Side-chain replacements in a nanobody against a DUF2147 domain-containing protein

The starting design is a 126-residue nanobody, modelled against the strands and adjoining loops of a DUF2147 domain-containing protein from Pseudomonadota. All structures and changes in binding described here are computed, and none has been checked by measurement.

Target sequence: MACTKTLVIAISAALLAAPPAFAQGAGEPTGVWLTQSGDARVKVSKCGGGICGVIVGLKEPIDQATGKPQVDDKNPDPALKKRPMIGLPLFSGMQPASPNKWSGQIYNADDGSSYASTVSLAGPDTLRVEGCVGALCGGENWTRVGR

Starting binder: EVQLVESGGGVVQPGGSLRLSCAASGFPIGLHYLYWYRQAAGIERELIASIKLNGKTEYVKSVKGRFTISRDNSENTMYLQMNSLRAEDTGLYYCAKTQVEVILVVLIPDEDLLYWGQGTLVTVSS

In silico complex, binder last:
């Protein structure tokens, strides 16, 4: 009785207790992420030893004031003001800072400025994205909606 | 608890000045876009001034050059300096903020997605 229970538990637990593999899945920042407000979907991919992020979808793809697709019209560079919001790079090569954490700059299309930023995996489907304005730091959680 | 409390309203003659304050608690104003709106009797609320994270300010044409929005992050307070006041500036003045922090890619939500103060009354009359 004790030997059969031990053998059965060991066999079943070994398949379910593949402990490093489930942690490896949680360490994957790539995929499509929904911003906390729901306004944008961001594709995160590997690039140059770090991660890149681009807008791939918008809740409101048409600017209601103009009747035209959203553009990067707050950008201080006149040559960039006409570029579309969909396809817009938000971060270009955030570098690994520690396990499950990357740092670099994030672009805010609502004010046309970039801020110091960290991106971290808070769970398999939660990406914590933080930024700083001077000494004040805050952020939001992005939810995975795709691979 | 998140609060926005406007003050500084009152009765003033045309050509006069007032300074409104919006004292914030429960959040740091430096991580939010901040707005002043006003509402005259029988009219929809209108945006009149905004200040963004990077300090850029925007004004509607009717107040540009007369009103100045500013903030003091150390006092967690936003201000509206109103000069050369006119009768049409009479109304209830609200401060408002974005509901979420705006460090990241967030399209500015419409009025339905703002957090509002209670308002302070400005009356411009002779």
């Amino acid at each position: 009785m004790a030997c059969t229970k031990t053998l059965v538990i060991a066999i079943s637990a070994a398949l379910l207790a593949a402990p490093p593999a489930f942690a490896q899945g949680a360490g994957e920042p790539t995929g499509v992420w929904l911003t906390q407000s729901g306004d944008a979907r961001v594709k995160v991919s590997k690039c140059g030893g770090g991660i890149c992020g681009v807008i791939v979808g918008l809740k409101e793809p048409i600017d209601q004031a103009t009747g035209k697709p959203q553009v990067d019209d707050k950008n201080p560079d006149p040559a960039l003001k006409k570029r579309p919001m969909i396809g817009l790079p938000l971060f270009s090569g955030m570098q690994p800072a520690s396990p499950n954490k990357w740092s670099g700059q994030i672009y805010n299309a609502d004010d046309g400025s970039s801020y110091a930023s960290t991106v971290s995996l808070a769970g398999p489907d939660t990406l914590r994205v933080e930024g700083c304005v001077g000494a004040l730091c805050g952020g939001e959680n992005w939810t995975r909606v795709g691979r | 608890e998140v609060q926005l409390v406007e003050s500084g309203g009152g009765v003033v003659q045309p050509g006069g000045s007032l300074r409104l304050s919006c004292a914030a608690s429960g959040f740091p104003i430096g991580l939010h876009y901040l707005y002043w709106y006003r509402q005259a009797a029988g009219i929809e609320r209108e945006l009149i001034a905004s200040i963004k994270l990077n300090g850029k300010t925007e004004y509607v044409k009717s107040v540009k050059g007369r009103f100045t929005i500013s903030r003091d992050n150390s006092e967690n307070t936003m201000y509206l300096q109103m000069n050369s006041l006119r009768a049409e500036d009479t109304g209830l003045y609200y401060c408002a903020k974005t509901q979420v922090e705006v460090i990241l890619v967030v399209l500015i939500p419409d009025e339905d997605l703002l957090y509002w103060g209670q308002g302070t009354l400005v009356t411009v009359s002779s």

Numbering runs sequentially along each chain, without an antibody scheme. In the binder's CDR1 loop, Leu31 rests on target Leu136 and Tyr33 on target Asp110. In CDR2, Asn54 hydrogen-bonds to target Asp111 and Ser113, while Glu58 forms a salt bridge with target Lys74. CDR3 lays Ile103 and Leu104 across the target's strands.

Does the Y33K+L53I+K56R+V106N mutant bind more tightly than the starting design?

Result: Yes, it is predicted to bind more tightly and becomes the current lead. Lys33 keeps tyrosine's contact with target Asp110 and adds a salt bridge. Ile53 holds target Tyr115 but loses Val133, Arg56 hydrogen-bonds to the backbone of target Lys74, and position 106 stays peripheral. The new charge pair is a plausible cause, though no replacement is tested alone.

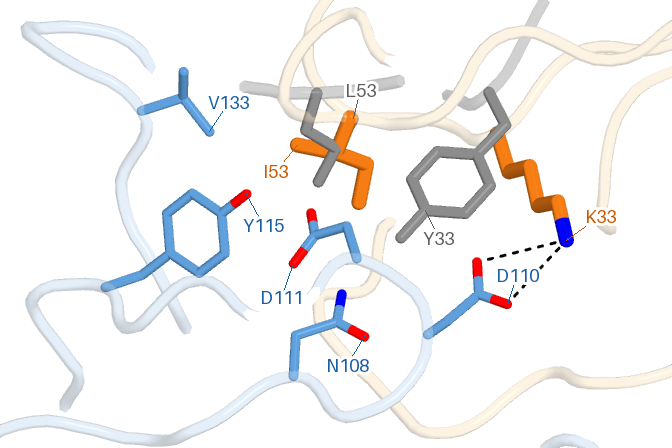
L53I and Y33K near target Tyr115 and Asp110, with old side chains gray, new ones orange and target residues blue. In every panel, a dashed line is a polar contact in that particular model; a bond that most other predictions lack is treated as absent in the text.

What consequence does L104E+L107N have for binding?

Result: Predicted binding becomes far weaker. In the current lead, Leu104 lies against target Thr35, Glu140 and Trp142, while Leu107 only grazes the target. The mutant cannot be placed reliably, but a glutamate beside target Glu140 would probably trade nonpolar packing for repulsion.

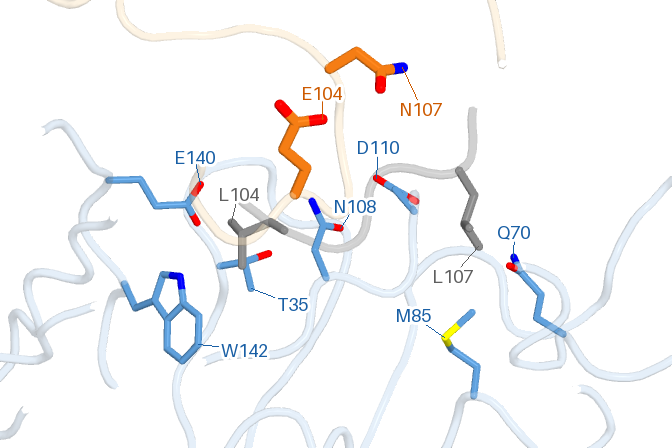
L104E and L107N with target Thr35, Met85, Glu140 and Trp142.

Will the target be bound less tightly after N54Y+N106R?

Result: Yes, far less tightly in the prediction, which finds no dependable pose. Asn54 hydrogen-bonds to target Asp111 and Ser113, whereas Asn106 hardly meets the target. A bulky ring disrupting those bonds seems the likelier cause.

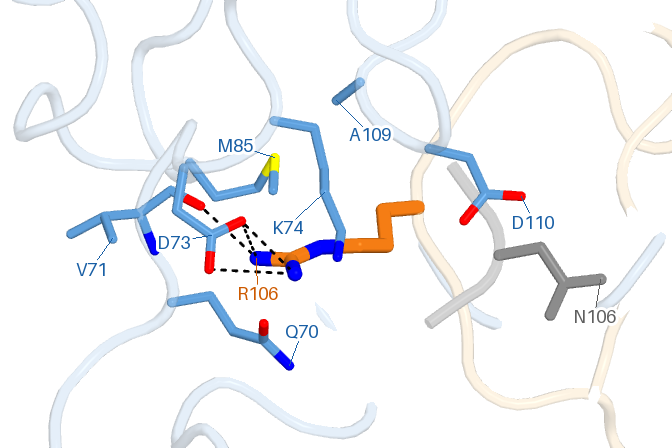
N106R with target Gln70, Asp73, Lys74 and Asp110.

Would dropping L31N from the panel mean missing a better binder?

Result: No, computed binding declines sharply. Leu31 sits on target Val133 and Leu136, and the mutant has no trustworthy placement. Asparagine is similar in size but polar, which suggests that this patch needs a hydrophobic partner.

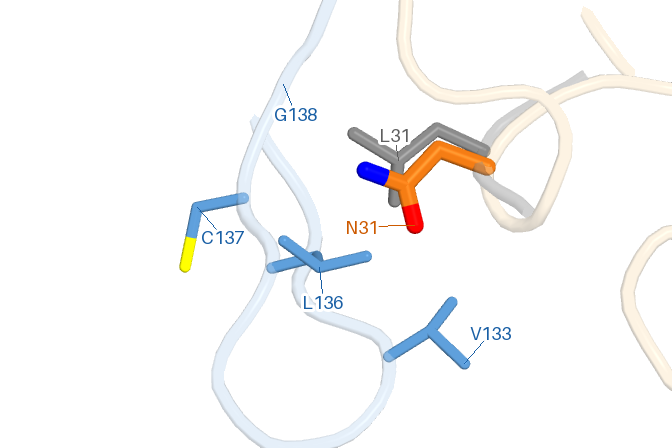
L31N, laid onto the earlier pose, beside target Val133 and Leu136.

True or false: would L31F+I53Y cost the binder some of its binding?

Result: True, much of the predicted binding is lost, and the pose becomes uncertain. Leu31 fits against target Val133 and Leu136, and Ile53 against target Tyr115. Aromatic rings may be too large for one or both sites.

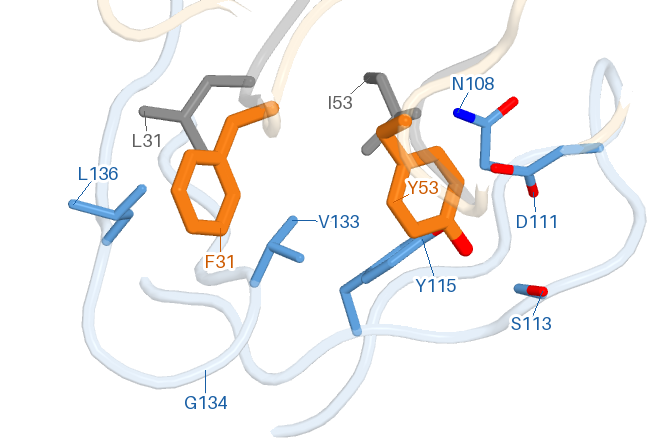
L31F and I53Y, laid onto the earlier pose, with target Tyr115, Val133 and Leu136.

Does the G30V+E101N mutant bind more tightly than the current lead?

Result: Yes, it is modelled as tighter and is carried forward. Val30 settles against target Val133, which glycine only brushed, while Asn101 loosens the contact with target Gly138. The added nonpolar surface may outweigh that loss.

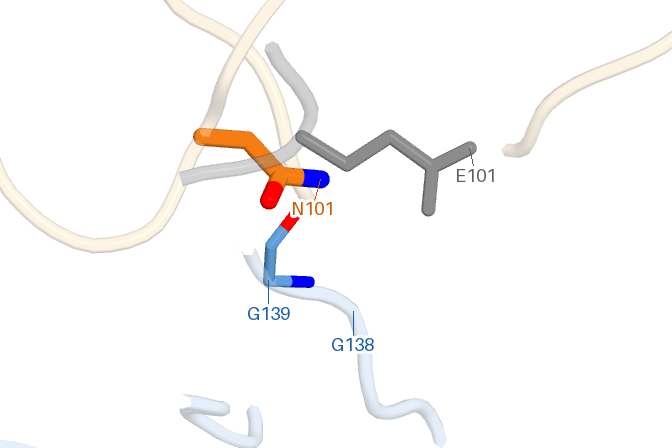
E101N beside target Gly138 and Gly139.

What does R56E+N106Y do to binding?

Result: Predicted binding is about unchanged, so the current lead stays. Glu56 gives up arginine's hydrogen bonds to the backbone of target Lys74 and Asp111. Tyr106 adds one to the backbone of target Asp39 and reaches target Leu58. The effects may cancel, or both may be small.

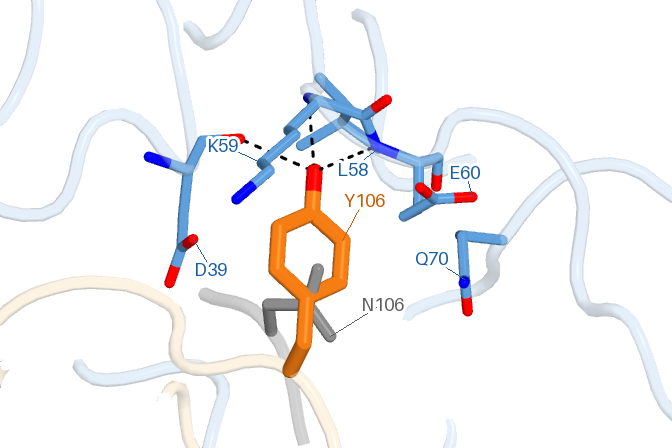
N106Y with target Asp39 and Leu58.

Will the target be held less tightly after R56K+N101E?

Result: No, it is predicted to be held more tightly, and this mutant becomes the current lead. Glu101 regains target Gly138, although Lys56 lacks arginine's hydrogen bonds, Val30 eases off target Val133, and Leu31 leaves target Cys137. Both replacements restore starting residues, so only G30V separates this design from the first mutant. Valine therefore appears useful, though its contacts here do not show why.

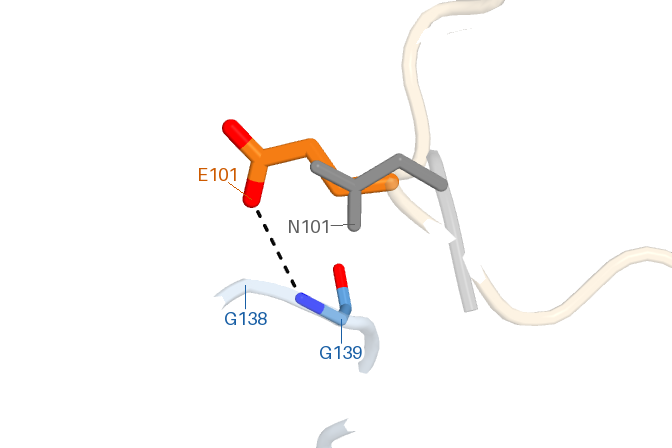
N101E beside target Gly138 and Gly139.

Would leaving out N54D+L113F mean overlooking a better binder?

Result: No, modelled binding falls steeply. Asp54 loses asparagine's hydrogen bonds to target Asp111, Ser113 and Tyr115, and puts a negative charge beside that aspartate. This probably matters more than Phe113 drawing away from target Ser37.

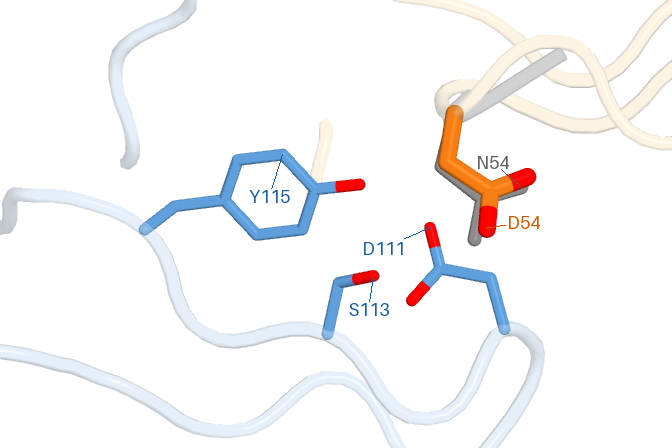
N54D with target Asp111, Ser113 and Tyr115.

True or false: would P28T+I103H weaken binding?

Result: True, and the predicted loss is large. Thr28 scarcely reaches target Leu136, where proline rested. His103 makes a backbone hydrogen bond to target Asn108 but abandons isoleucine's place, now against target Ile106, Val129 and Glu140. Both replacements shed nonpolar contact, a likely cause.

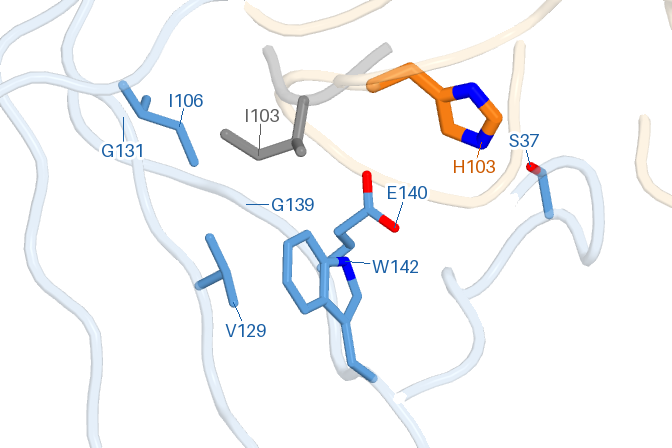
I103H with target Ile106, Val129 and Glu140.

Does the N54Y+I103N mutant hold the target more tightly than the current lead?

Result: No, it is predicted to hold far less tightly, with no credible pose. Tyrosine removes the amide that bonds to target Asp111 and Ser113, while Asn103 offers a polar group to target Ile106 and Val129. Either mismatch could be responsible.

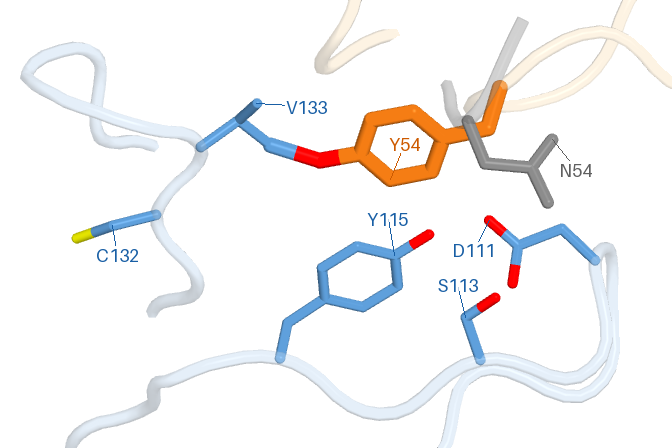
N54Y with target Asp111, Ser113 and Tyr115.

How does L31I+I103V affect binding?

Result: Computed binding becomes weaker. Ile31 keeps leucine's contacts with target Val133 and Leu136, but the shorter Val103 loses target Ile106 and Val129 and only skims Glu140. The lost reach at position 103 is the more apparent explanation.

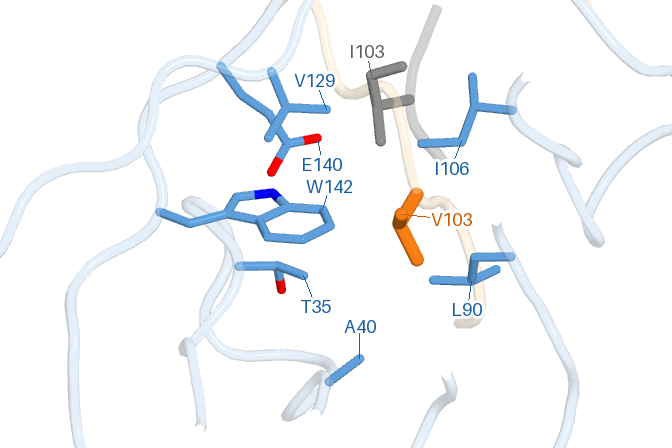
I103V with target Ile106, Val129 and Glu140.

Will binding be looser after L31D+L104T+L107R+L113Y?

Result: Yes, it is expected to be far looser, and no reliable pose emerges. In the current lead, Leu31 covers target Val133 and Leu136, Leu104 now lies along target Ala109 and Asp110, Leu107 is marginal, and Leu113 meets target Ser37. A charge at position 31 plausibly hurts as asparagine did, but the four effects cannot be separated.

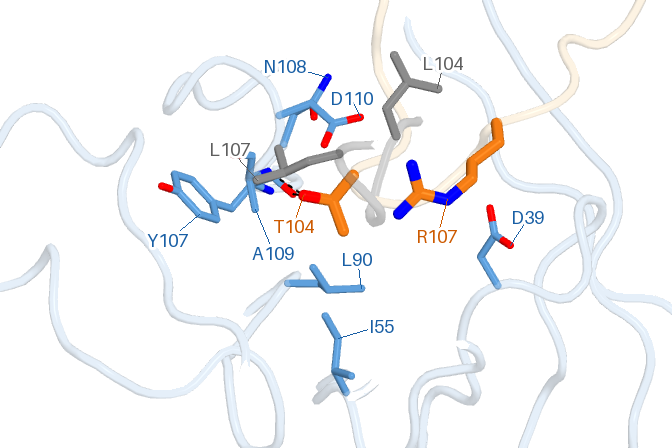
L104T and L107R with target Asp39, Ala109 and Asp110.

Would a panel without I53D+I103Y be missing a better binder?

Result: No, predicted binding drops greatly, leaving the placement unresolved. Aspartate is probably a poor substitute for Ile53 against the ring of target Tyr115, and tyrosine may not fit where Ile103 meets target Ile106 and Val129.

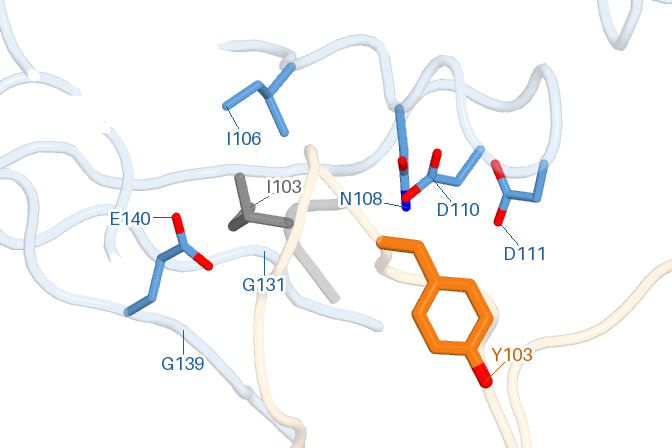
I103Y with target Ile106, Asn108 and Glu140.

True or false: would E101T cost some binding?

Result: True, a great deal in the model. Glu101 lies over target Gly138, whereas Thr101 only grazes target Glu140. Val100 also loses target Gln36 and Val105 loses target Ala40, although Val30 regains target Val133. Threonine branches close to the backbone and may unsettle this stretch of CDR3.

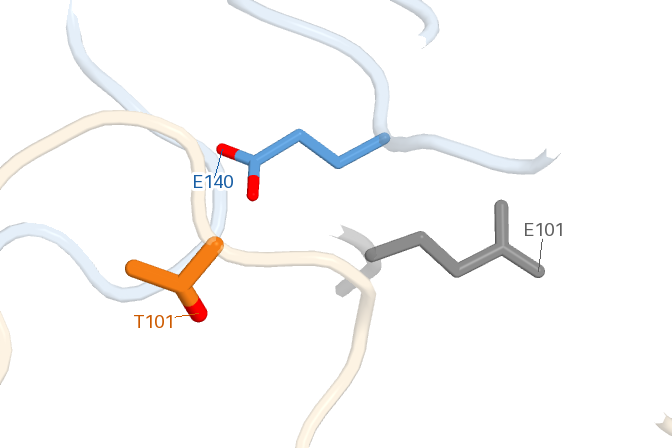
E101T near target Glu140, with the old binder laid onto the new pose.

Does the E58D mutant bind more tightly than the current lead?

Result: No, it is predicted to bind less tightly. The salt bridge to target Lys74 disappears, as does the contact of binder Pro28 with target Leu136. Aspartate keeps the charge but is one carbon shorter, apparently too short to reach.

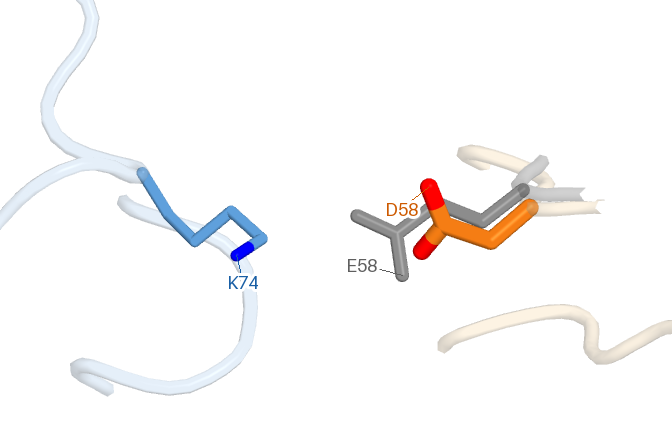
E58D with target Lys74.

What consequence does L31F+E101D have for binding?

Result: Modelled binding becomes far weaker, and the pose shifts. Phe31 leaves target Val133 and Leu136 for Tyr115, Gly131 and Gly138. Asp101 adds a hydrogen bond to the backbone of target Gly139 and binder Pro28 gains contacts, but Lys33 loses its salt bridge to target Asp110. The new contacts seem not to repay the displacement of CDR1.

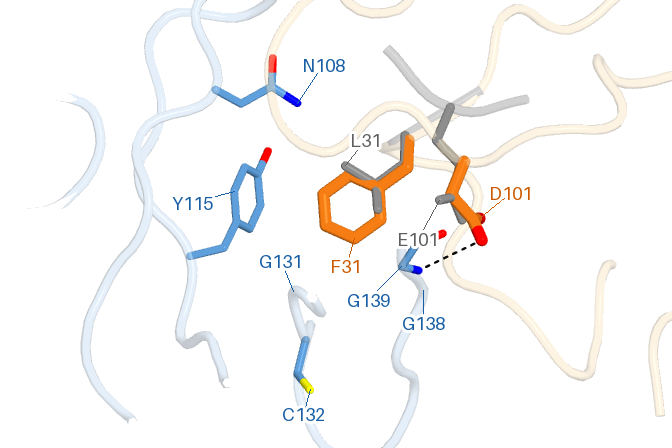
L31F and E101D with target Tyr115, Gly138 and Gly139, the old binder laid onto the new pose.

Will the target be bound less tightly after P109V?

Result: No, it is predicted to be bound more tightly, and the replacement is kept. Neither proline nor valine makes a lasting target contact, so direct contacts do not explain the gain. Removing proline's backbone constraint may let CDR3 settle differently.

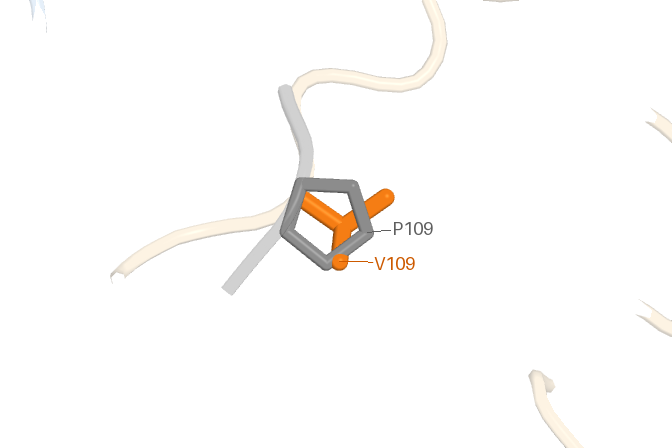
P109V, with no target residue close enough to be drawn.

The best design overall carries G30V+Y33K+L53I+V106N+P109V. It is predicted to bind far better than the start, with a confidently modelled interface.

Final binder: EVQLVESGGGVVQPGGSLRLSCAASGFPIVLHKLYWYRQAAGIERELIASIKINGKTEYVKSVKGRFTISRDNSENTMYLQMNSLRAEDTGLYYCAKTQVEVILVNLIVDEDLLYWGQGTLVTVSS

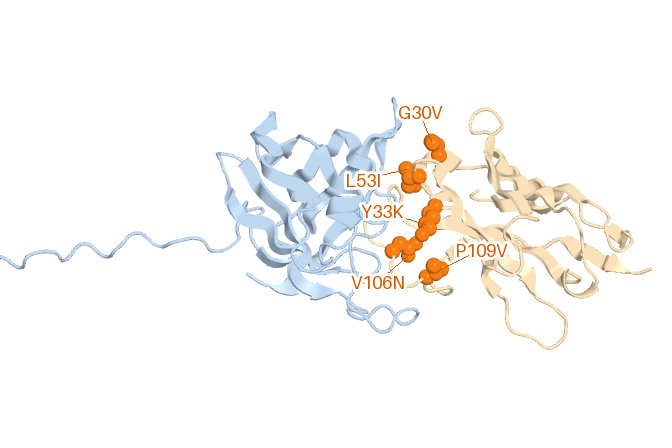
The final complex, with the target pale blue, the binder pale orange and side chains that differ from the start as orange spheres.

What does this target want from a binder?

The predictions favor aliphatic side chains of the right size on the target's strands: binder Leu31 on target Val133 and Leu136, Ile53 on target Tyr115, and Ile103 and Leu104 in CDR3, whose exact partners vary between models. At the polar sites, they favor binder Asn54 bonding to target Asp111 and Ser113, Glu58 reaching target Lys74, and probably Lys33 pairing with target Asp110. They also prefer Glu101 over target Gly138, and valine at binder positions 30 and 109.

They argue against a polar residue at binder position 31, a shorter acid at 58 and threonine at 101. Mutants with aromatics at 31, 53, 54 or 103, polar residues at 53, 103 or 104, or an acid at 54 also fare poorly, though that evidence comes only from combined replacements.